Designing a minibinder against a Stackebrandtia polyketide cyclase-like protein

A tryptophan on a helix is the most distinctive feature of this site, a broad aromatic surface with charged residues around it. It belongs to a protein from Stackebrandtia in the polyketide cyclase / dehydrase and lipid transport family, and the binder is a 63-residue minibinder. Every structure and outcome below was computed, not measured, and real binding may differ.

Target sequence: MTQLDLILETYVHATSESVAGAVSEPGFARELWPLWSVVVSEDRGPLGVRWLLDDARYSGSTEVWVEAVASDACVLHTFVRVDRRGGSVSAWRRRRVRDRMVKTLWRFKDDVEGRVAHSGG
Starting design: MTPEEVRRRFAAEIRRFLIDLGLPESATVVISFRAVDDGYDITFEATSRDGESVRARVRVVPR

Predicted starting complex, target first:
């Protein structure tokens, strides 16, 4: 049983290529999960990225999956499955991680959509 | 069914839910899983940037 098990669904008004490129940037995971040192376990190209987390305090995995829903729009699916070693993840901690990811994904959405607006010219 | 297959199945259902509801571009859906005696409790929260949210809980019994 995974202590922290979340899925976030974020609509991005940009092509799946733009979103897939942006999630592959090194800073993406660092901003989304600042408490964790995740490493890429699988780069799926246009489909997204999978990461592993295996340090002294935490173990698990994260993933993003880019799903095109129109020619200029997609849904970014974010998956988090993390256990705290030697303890548990409280409901309060779970909510704080959730809220940080939501805010970070909104900023990511704005950034990607802003890039599309500039490149369209 | 593996835990990853369960998660991917629910991701697909969430996608259909988002499309069917016509959620605004600023909304984000958060799905939380908790194992319970006979399956999973799934908490489902759609949150807009202005702070409005809708929450639901669904129990899924795996086959």
């Amino acid at each position: 049983m995974t202590q922290l098990d979340l899925i976030l669904e974020t609509y991005v008004h940009a092509t799946s290529e733009s979103v897939a490129g942006a999630v592959s940037e090194p800073g993406f995971a660092r901003e989304l999960w600042p408490l964790w040192s995740v490493v890429v376990s699988e780069d799926r190209g246009p489909l997204g990225v999978r990461w592993l987390l295996d340090d002294a305090r935490y173990s698990g995995s994260t993933e993003v999956w880019v799903e095109a829903v129109a020619s200029d729009a997609c849904v970014l699916h974010t998956f988090v499955r993390v256990d705290r070693r030697g303890g548990s993840v409280s409901a309060w901690r779970r909510r704080r991680v959730r809220d940080r990811m939501v805010k970070t994904l909104w900023r990511f959405k704005d950034d990607v959509e802003g890039r599309v607006a500039h490149s369209g010219g | 069914m593996t835990p990853e297959e369960v998660r991917r199945r629910f991701a697909a259902e969430i996608r259909r839910f988002l499309i069917d509801l016509g959620l605004p571009e600023s909304a984000t859906v958060v799905i939380s899983f908790r194992a319970v005696d006979d399956g999973y409790d799934i908490t489902f929260e759609a949150t807009s940037r202005d702070g409005e949210s809708v929450r639901a809980r669904v129990r899924v019994v795996p086959r």

That tryptophan is the target's W106. Its helix also presents R94, R98, V102, L105, K109 and D110, and beside it runs an edge strand, D5 to Y11. In the starting model, the binder's first strand paired with that edge through the backbones of V29, I31 and F33, which met the target's E9, I7 and D5. Binder T28, T47 and R49 lay against W106, while helix residues R7 and R15 formed salt bridges with the target's D5 and E67.

The first design carried I31R and F33S, both on the pairing strand. Predicted binding was reduced, and the starting design remained the incumbent. I31 had lain against the target's I7, and F33 against D5 and I7. The new side chains had no reliable modelled position, but a charge and a small polar group probably suit this greasy strip poorly.

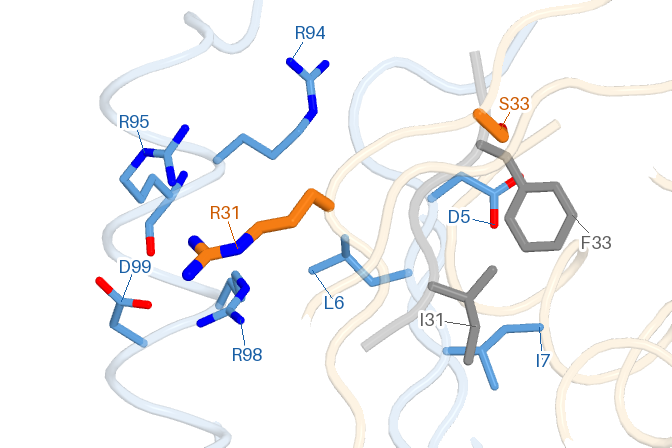
I31R and F33S, with the old side chains gray, the new ones orange and the target's residues, including D5, I7 and R98, blue; the variant is laid onto the earlier design's pose. Dashes in these pictures mark polar contacts in a single prediction; the text follows the consensus of the predictions, so the two can differ.

Next came R7F on the helix and E25L in the loop before the first strand. The modelled interface deteriorated, so the incumbent stayed. R7 had paired with the target's D5, and E25 with K109 while also hydrogen-bonding to H13. Both replacements are uncharged and cannot form those salt bridges, a likely cost, though the new placements were uncertain.

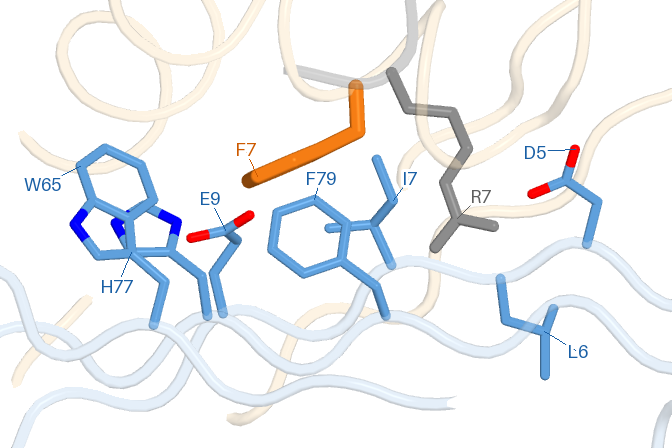
R7F laid onto the earlier design's pose, with the target's D5, I7 and F79 among the residues drawn.

The third design changed two neighbouring strand residues, T28I and T47I. Predicted binding improved, and this became the incumbent. T28 had hydrogen-bonded to the target's W106, and both threonines had touched that ring. I28 now lay against T10, L105 and W106, and I47 against V102. Hydrogen bonds from S26 and R49 to W106 disappeared, so greasy contact presumably outweighed them.

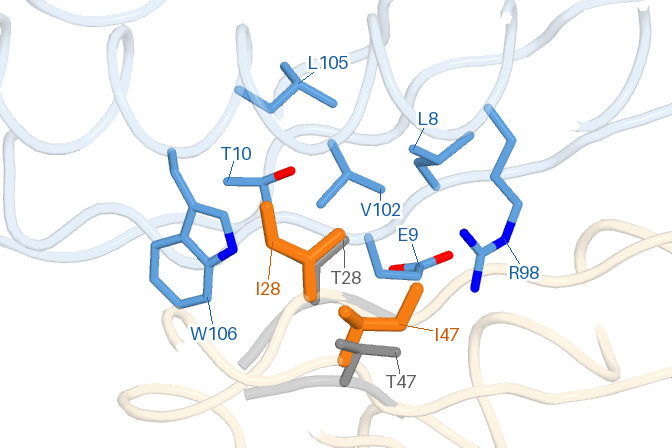
T28I and T47I beside the target's L105, W106 and V102.

V30T and I31N followed, adjacent on the first strand. Predicted binding was sharply reduced, and the incumbent was kept. V30 had rested on the target's L8 and I31 on I7. Both replacements are more polar, which probably weakened the match to those aliphatic residues, although neither was placed with confidence.

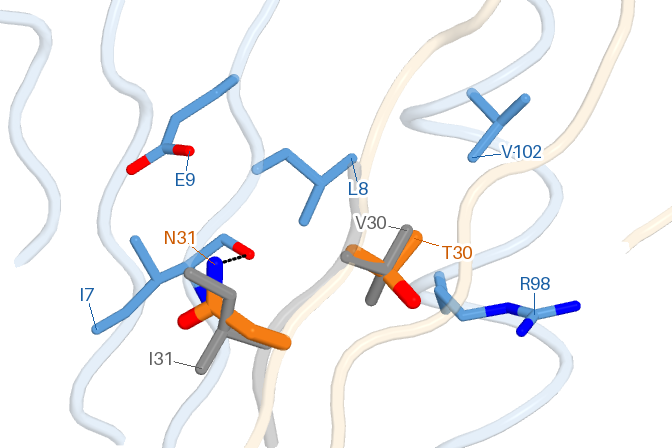
V30T and I31N near the target's I7, L8 and R98.

Then E4R, near the start of the helix, was combined with I31R. The modelled interface deteriorated badly, and the incumbent stood. E4 had no steady contact to lose, whereas I31 covered the target's I7. Burying an arginine's charge there is a plausible cause, but the pair was not separated and the pose was unclear.

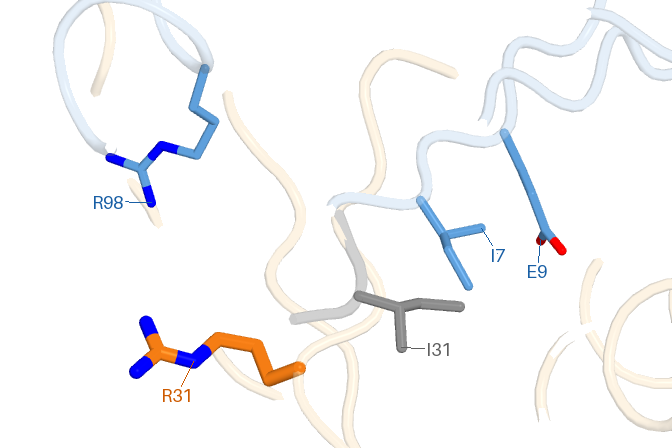
I31R with the target's I7, E9 and R98.

The next design had E25P in the loop and A35E at the far end of the first strand. Predicted binding was reduced, leaving the incumbent in place. E25 had bonded to the target's H13 and formed a salt bridge with K109; P25 only touched Y11. Residue 35 stayed against M1 as alanine or glutamate. Losing the acid opposite K109 may explain the drop.

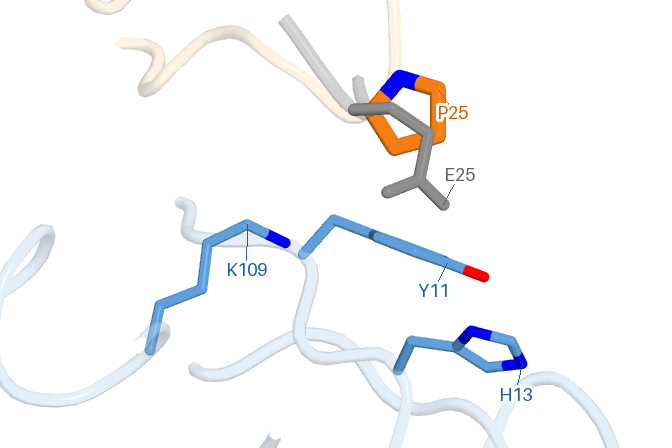
E25P with the target's Y11, H13 and K109.

Four changes came together next: P24Y, V29N, E45V and R49F. Predicted binding was much reduced, and nothing was carried forward. P24 had touched the target's Y11, V29 had paired with E9, and E45 and R49 had formed salt bridges with R98 and D110. Removing two charged partners probably hurt, but the new side chains could not be placed reliably and no single change can be blamed.

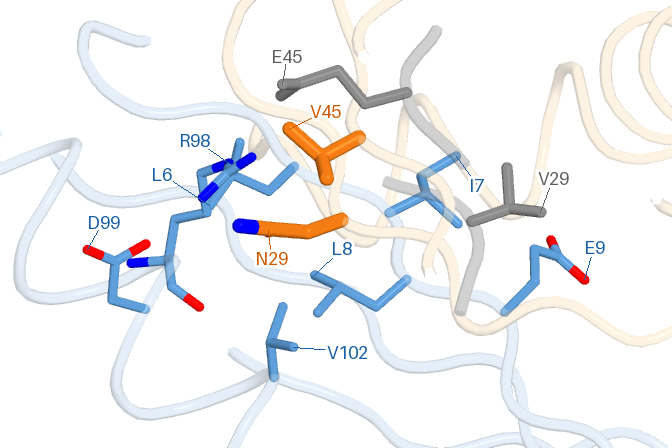
V29N and E45V laid onto the earlier design's pose, with the target's E9 and R98 among the residues drawn.

R7V was then tried with F44A, on the second strand. Predicted binding was essentially unchanged, so the incumbent remained. R7 had a salt bridge with the target's D5 but sat near the like-charged R81. V7 gave up both and settled against I7 and F79, perhaps an even exchange. Residue 44 had no steady target contact before or after.

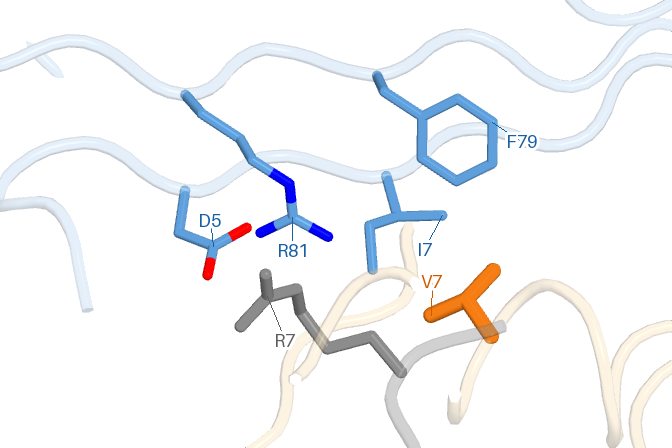
R7V with the target's D5, I7, F79 and R81.

Another four-part design contained P24S, I28T, I31T and I47T. The modelled interface deteriorated severely, and the incumbent held. I28 had lain against the target's T10, L105 and W106, I47 against V102, and I31 against I7. Threonine is smaller and more polar than isoleucine, so greasy contact was probably lost at several points, though the new arrangement was not modelled with confidence.

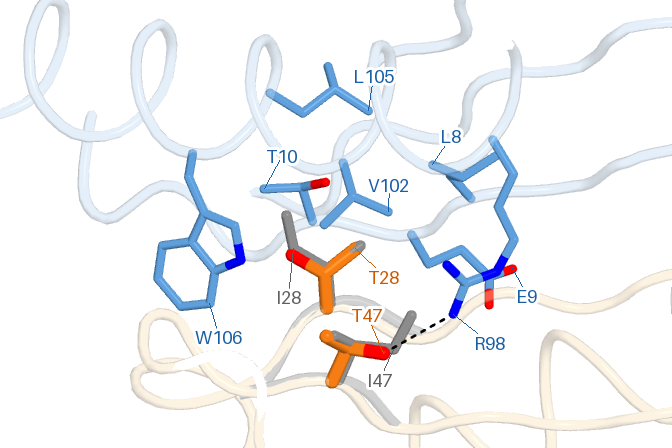
I28T and I47T with the target's V102, L105 and W106 among the residues drawn.

The same patch was revisited with I28F and I47T. Predicted binding fell sharply again, and the incumbent was retained. An aromatic ring at 28 is still greasy, so polarity cannot be the objection there; its bulk may be. T47 again offered less greasy surface near the target's V102. Without a dependable pose, the two effects cannot be told apart.

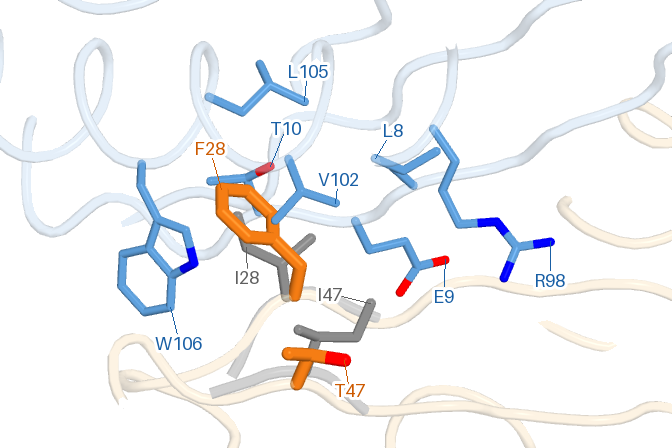
I28F and I47T near the target's V102, L105 and W106.

R7N on the helix was paired with I19K, farther along it. Predicted binding was unchanged to any useful degree, and the incumbent stayed. R7's salt bridge with the target's D5 was gone, and N7 made only marginal contact with E9, W65 and H77. Relief from the like-charged R81 may have offset the loss. Position 19 had no steady contact either way.

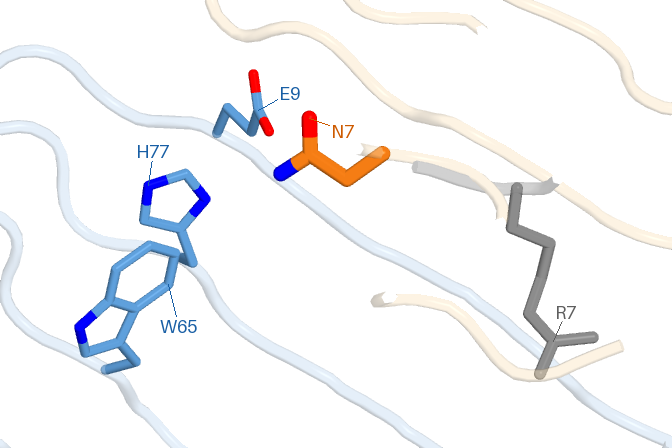
R7N with the target's E9, W65 and H77; the old binder is laid onto the new pose.

R7F returned, this time with F33M on the pairing strand. Predicted binding was about level, so the incumbent was not replaced. F7 kept contact with the target's I7 but lost the salt bridge with D5. M33 moved to M1, giving up its predecessor's backbone pairing with D5. The contacts do not show what made up for these losses.

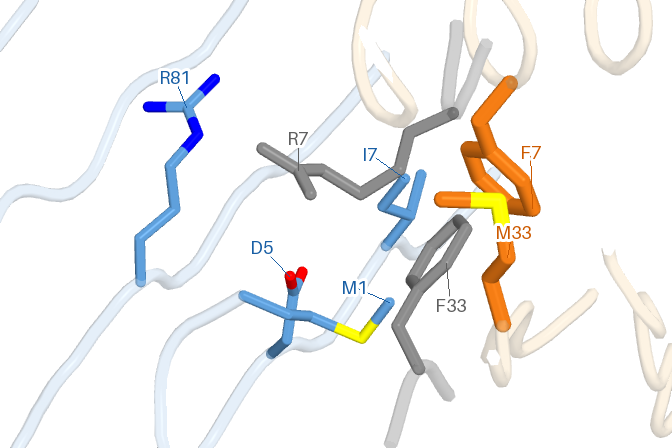
R7F and F33M with the target's M1, D5, I7 and R81.

R15K, I31E, F33M and R34K were then made together. Predicted binding dropped heavily, and the incumbent carried on. R15 had a salt bridge with the target's E67, and R34 sat close to the like-charged R94; lysine preserves the charge at both positions. I31E placed an acid where isoleucine had covered I7, a likely problem, though not one isolated here.

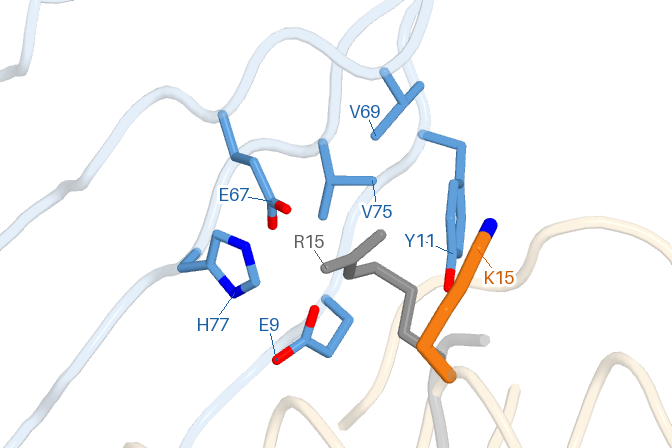
R15K laid onto the earlier design's pose, with the target's E67, V75 and H77 among the residues drawn.

The next set was R7Q, R16Q, I19F and F33K. The modelled interface deteriorated markedly, and the incumbent stayed. R16 and I19 had no steady target contacts. R7 had its salt bridge with the target's D5, and F33 lay against D5 and I7. A lysine's charge probably fits poorly beside I7, but the uncertain pose leaves this open.

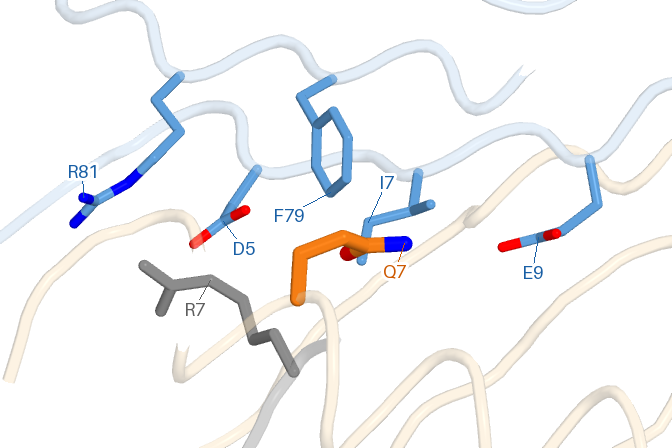
R7Q laid onto the earlier design's pose, with the target's D5, I7 and R81 among the residues drawn.

V29I and F33M, both on the pairing strand, came next. Predicted binding improved, and this design became the incumbent. I29 kept the backbone pairing and side-chain contact with the target's E9, and M33 did the same with D5 while still touching I7. R7 lost its side-chain contact with D5. These contacts do not explain the gain, and the two changes were not separated.

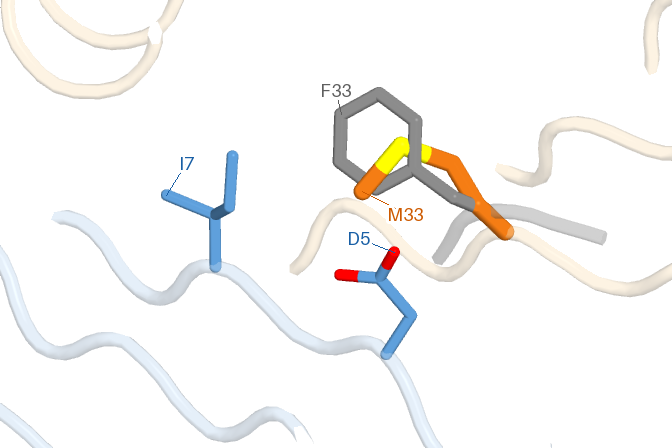
F33M with the target's D5 and I7.

E25K, R34W, A35V and R49L were then combined. Predicted binding was greatly reduced, and the incumbent was kept. E25 had touched the target's Y11, A35 had rested on M1, and R49 had covered W106 while forming a salt bridge with D110. Leucine cannot form that salt bridge, and lysine at 25 brings a positive charge towards K109. Either could contribute, but the pose was unreliable.

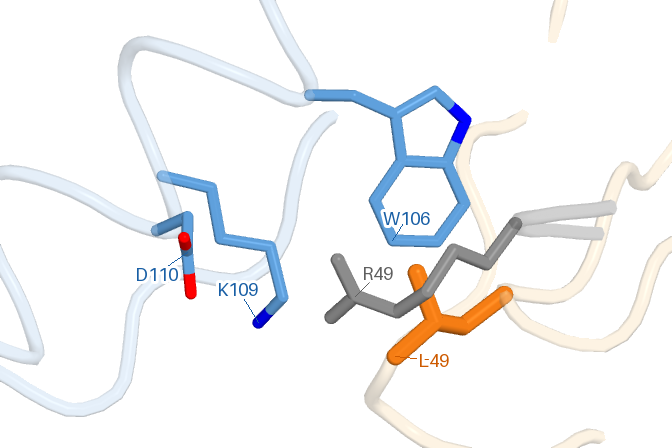
R49L with the target's W106, K109 and D110.

A11K on the helix, P24Q in the loop, and S32D and R34V on the first strand were made together. Predicted binding improved by a large margin, and the design replaced the incumbent. A11 had touched the target's I7 and F79; K11 instead formed a salt bridge with E9 and a hydrogen bond to H77. D32 gained a salt bridge with R94, Q24 touched Y11, and R15 added a salt bridge with E9. V34 stayed marginal near R94. The new opposite-charge pairs are a reasonable explanation, but the four changes share the credit.

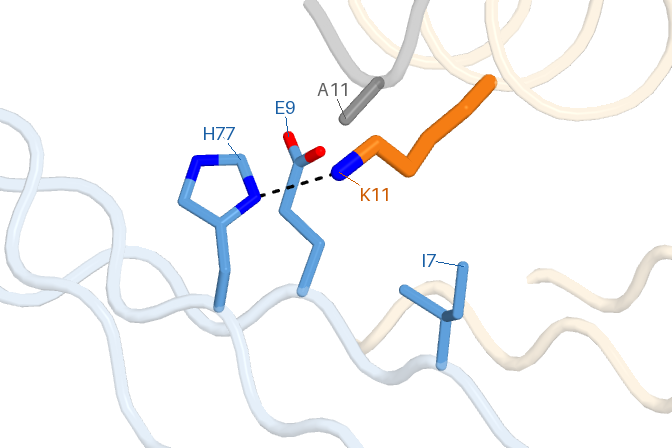
A11K with the target's I7, E9 and H77; the old binder is laid onto the new pose.

That design is the overall best, with predicted binding far better than the start's.

Final design: MTPEEVRRRFKAEIRRFLIDLGLQESAIIVIDMVAVDDGYDITFEAISRDGESVRARVRVVPR

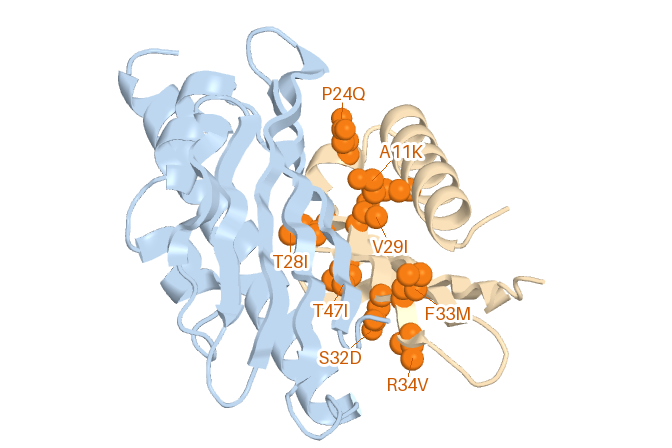
The whole final complex, with the target pale blue, the binder pale orange and the side chains that differ from the start shown as orange spheres.

The predictions favor a binder that pairs its first strand with the target's edge, with positions 29, 31 and 33 meeting E9, I7 and D5. Position 31 should stay aliphatic: arginine, asparagine, threonine and glutamate all appeared only in weaker designs, though always with companions. Isoleucine at 29 and methionine at 33 did well together, while serine and lysine at 33 appeared only in losing sets.

Around W106, L105 and V102, isoleucine at 28 and 47 is favored. Returning 47 to threonine failed with either threonine or phenylalanine at 28, so the fault cannot be assigned to one position.

Charge should complement the target. Lysine at 11 and arginine at 15 suit E9 and E67; aspartate at 32 and glutamate at 45 suit R94 and R98. Glutamate at 25 faces K109, and arginine at 49 joins D110 while covering W106. Replacements at 25, 45 and 49 all came in losing designs, but never alone. Position 7 is more forgiving: valine, asparagine and phenylalanine each held level in at least one design. What to avoid, then, is polarity or charge against I7, and the loss of charged partners around the rim.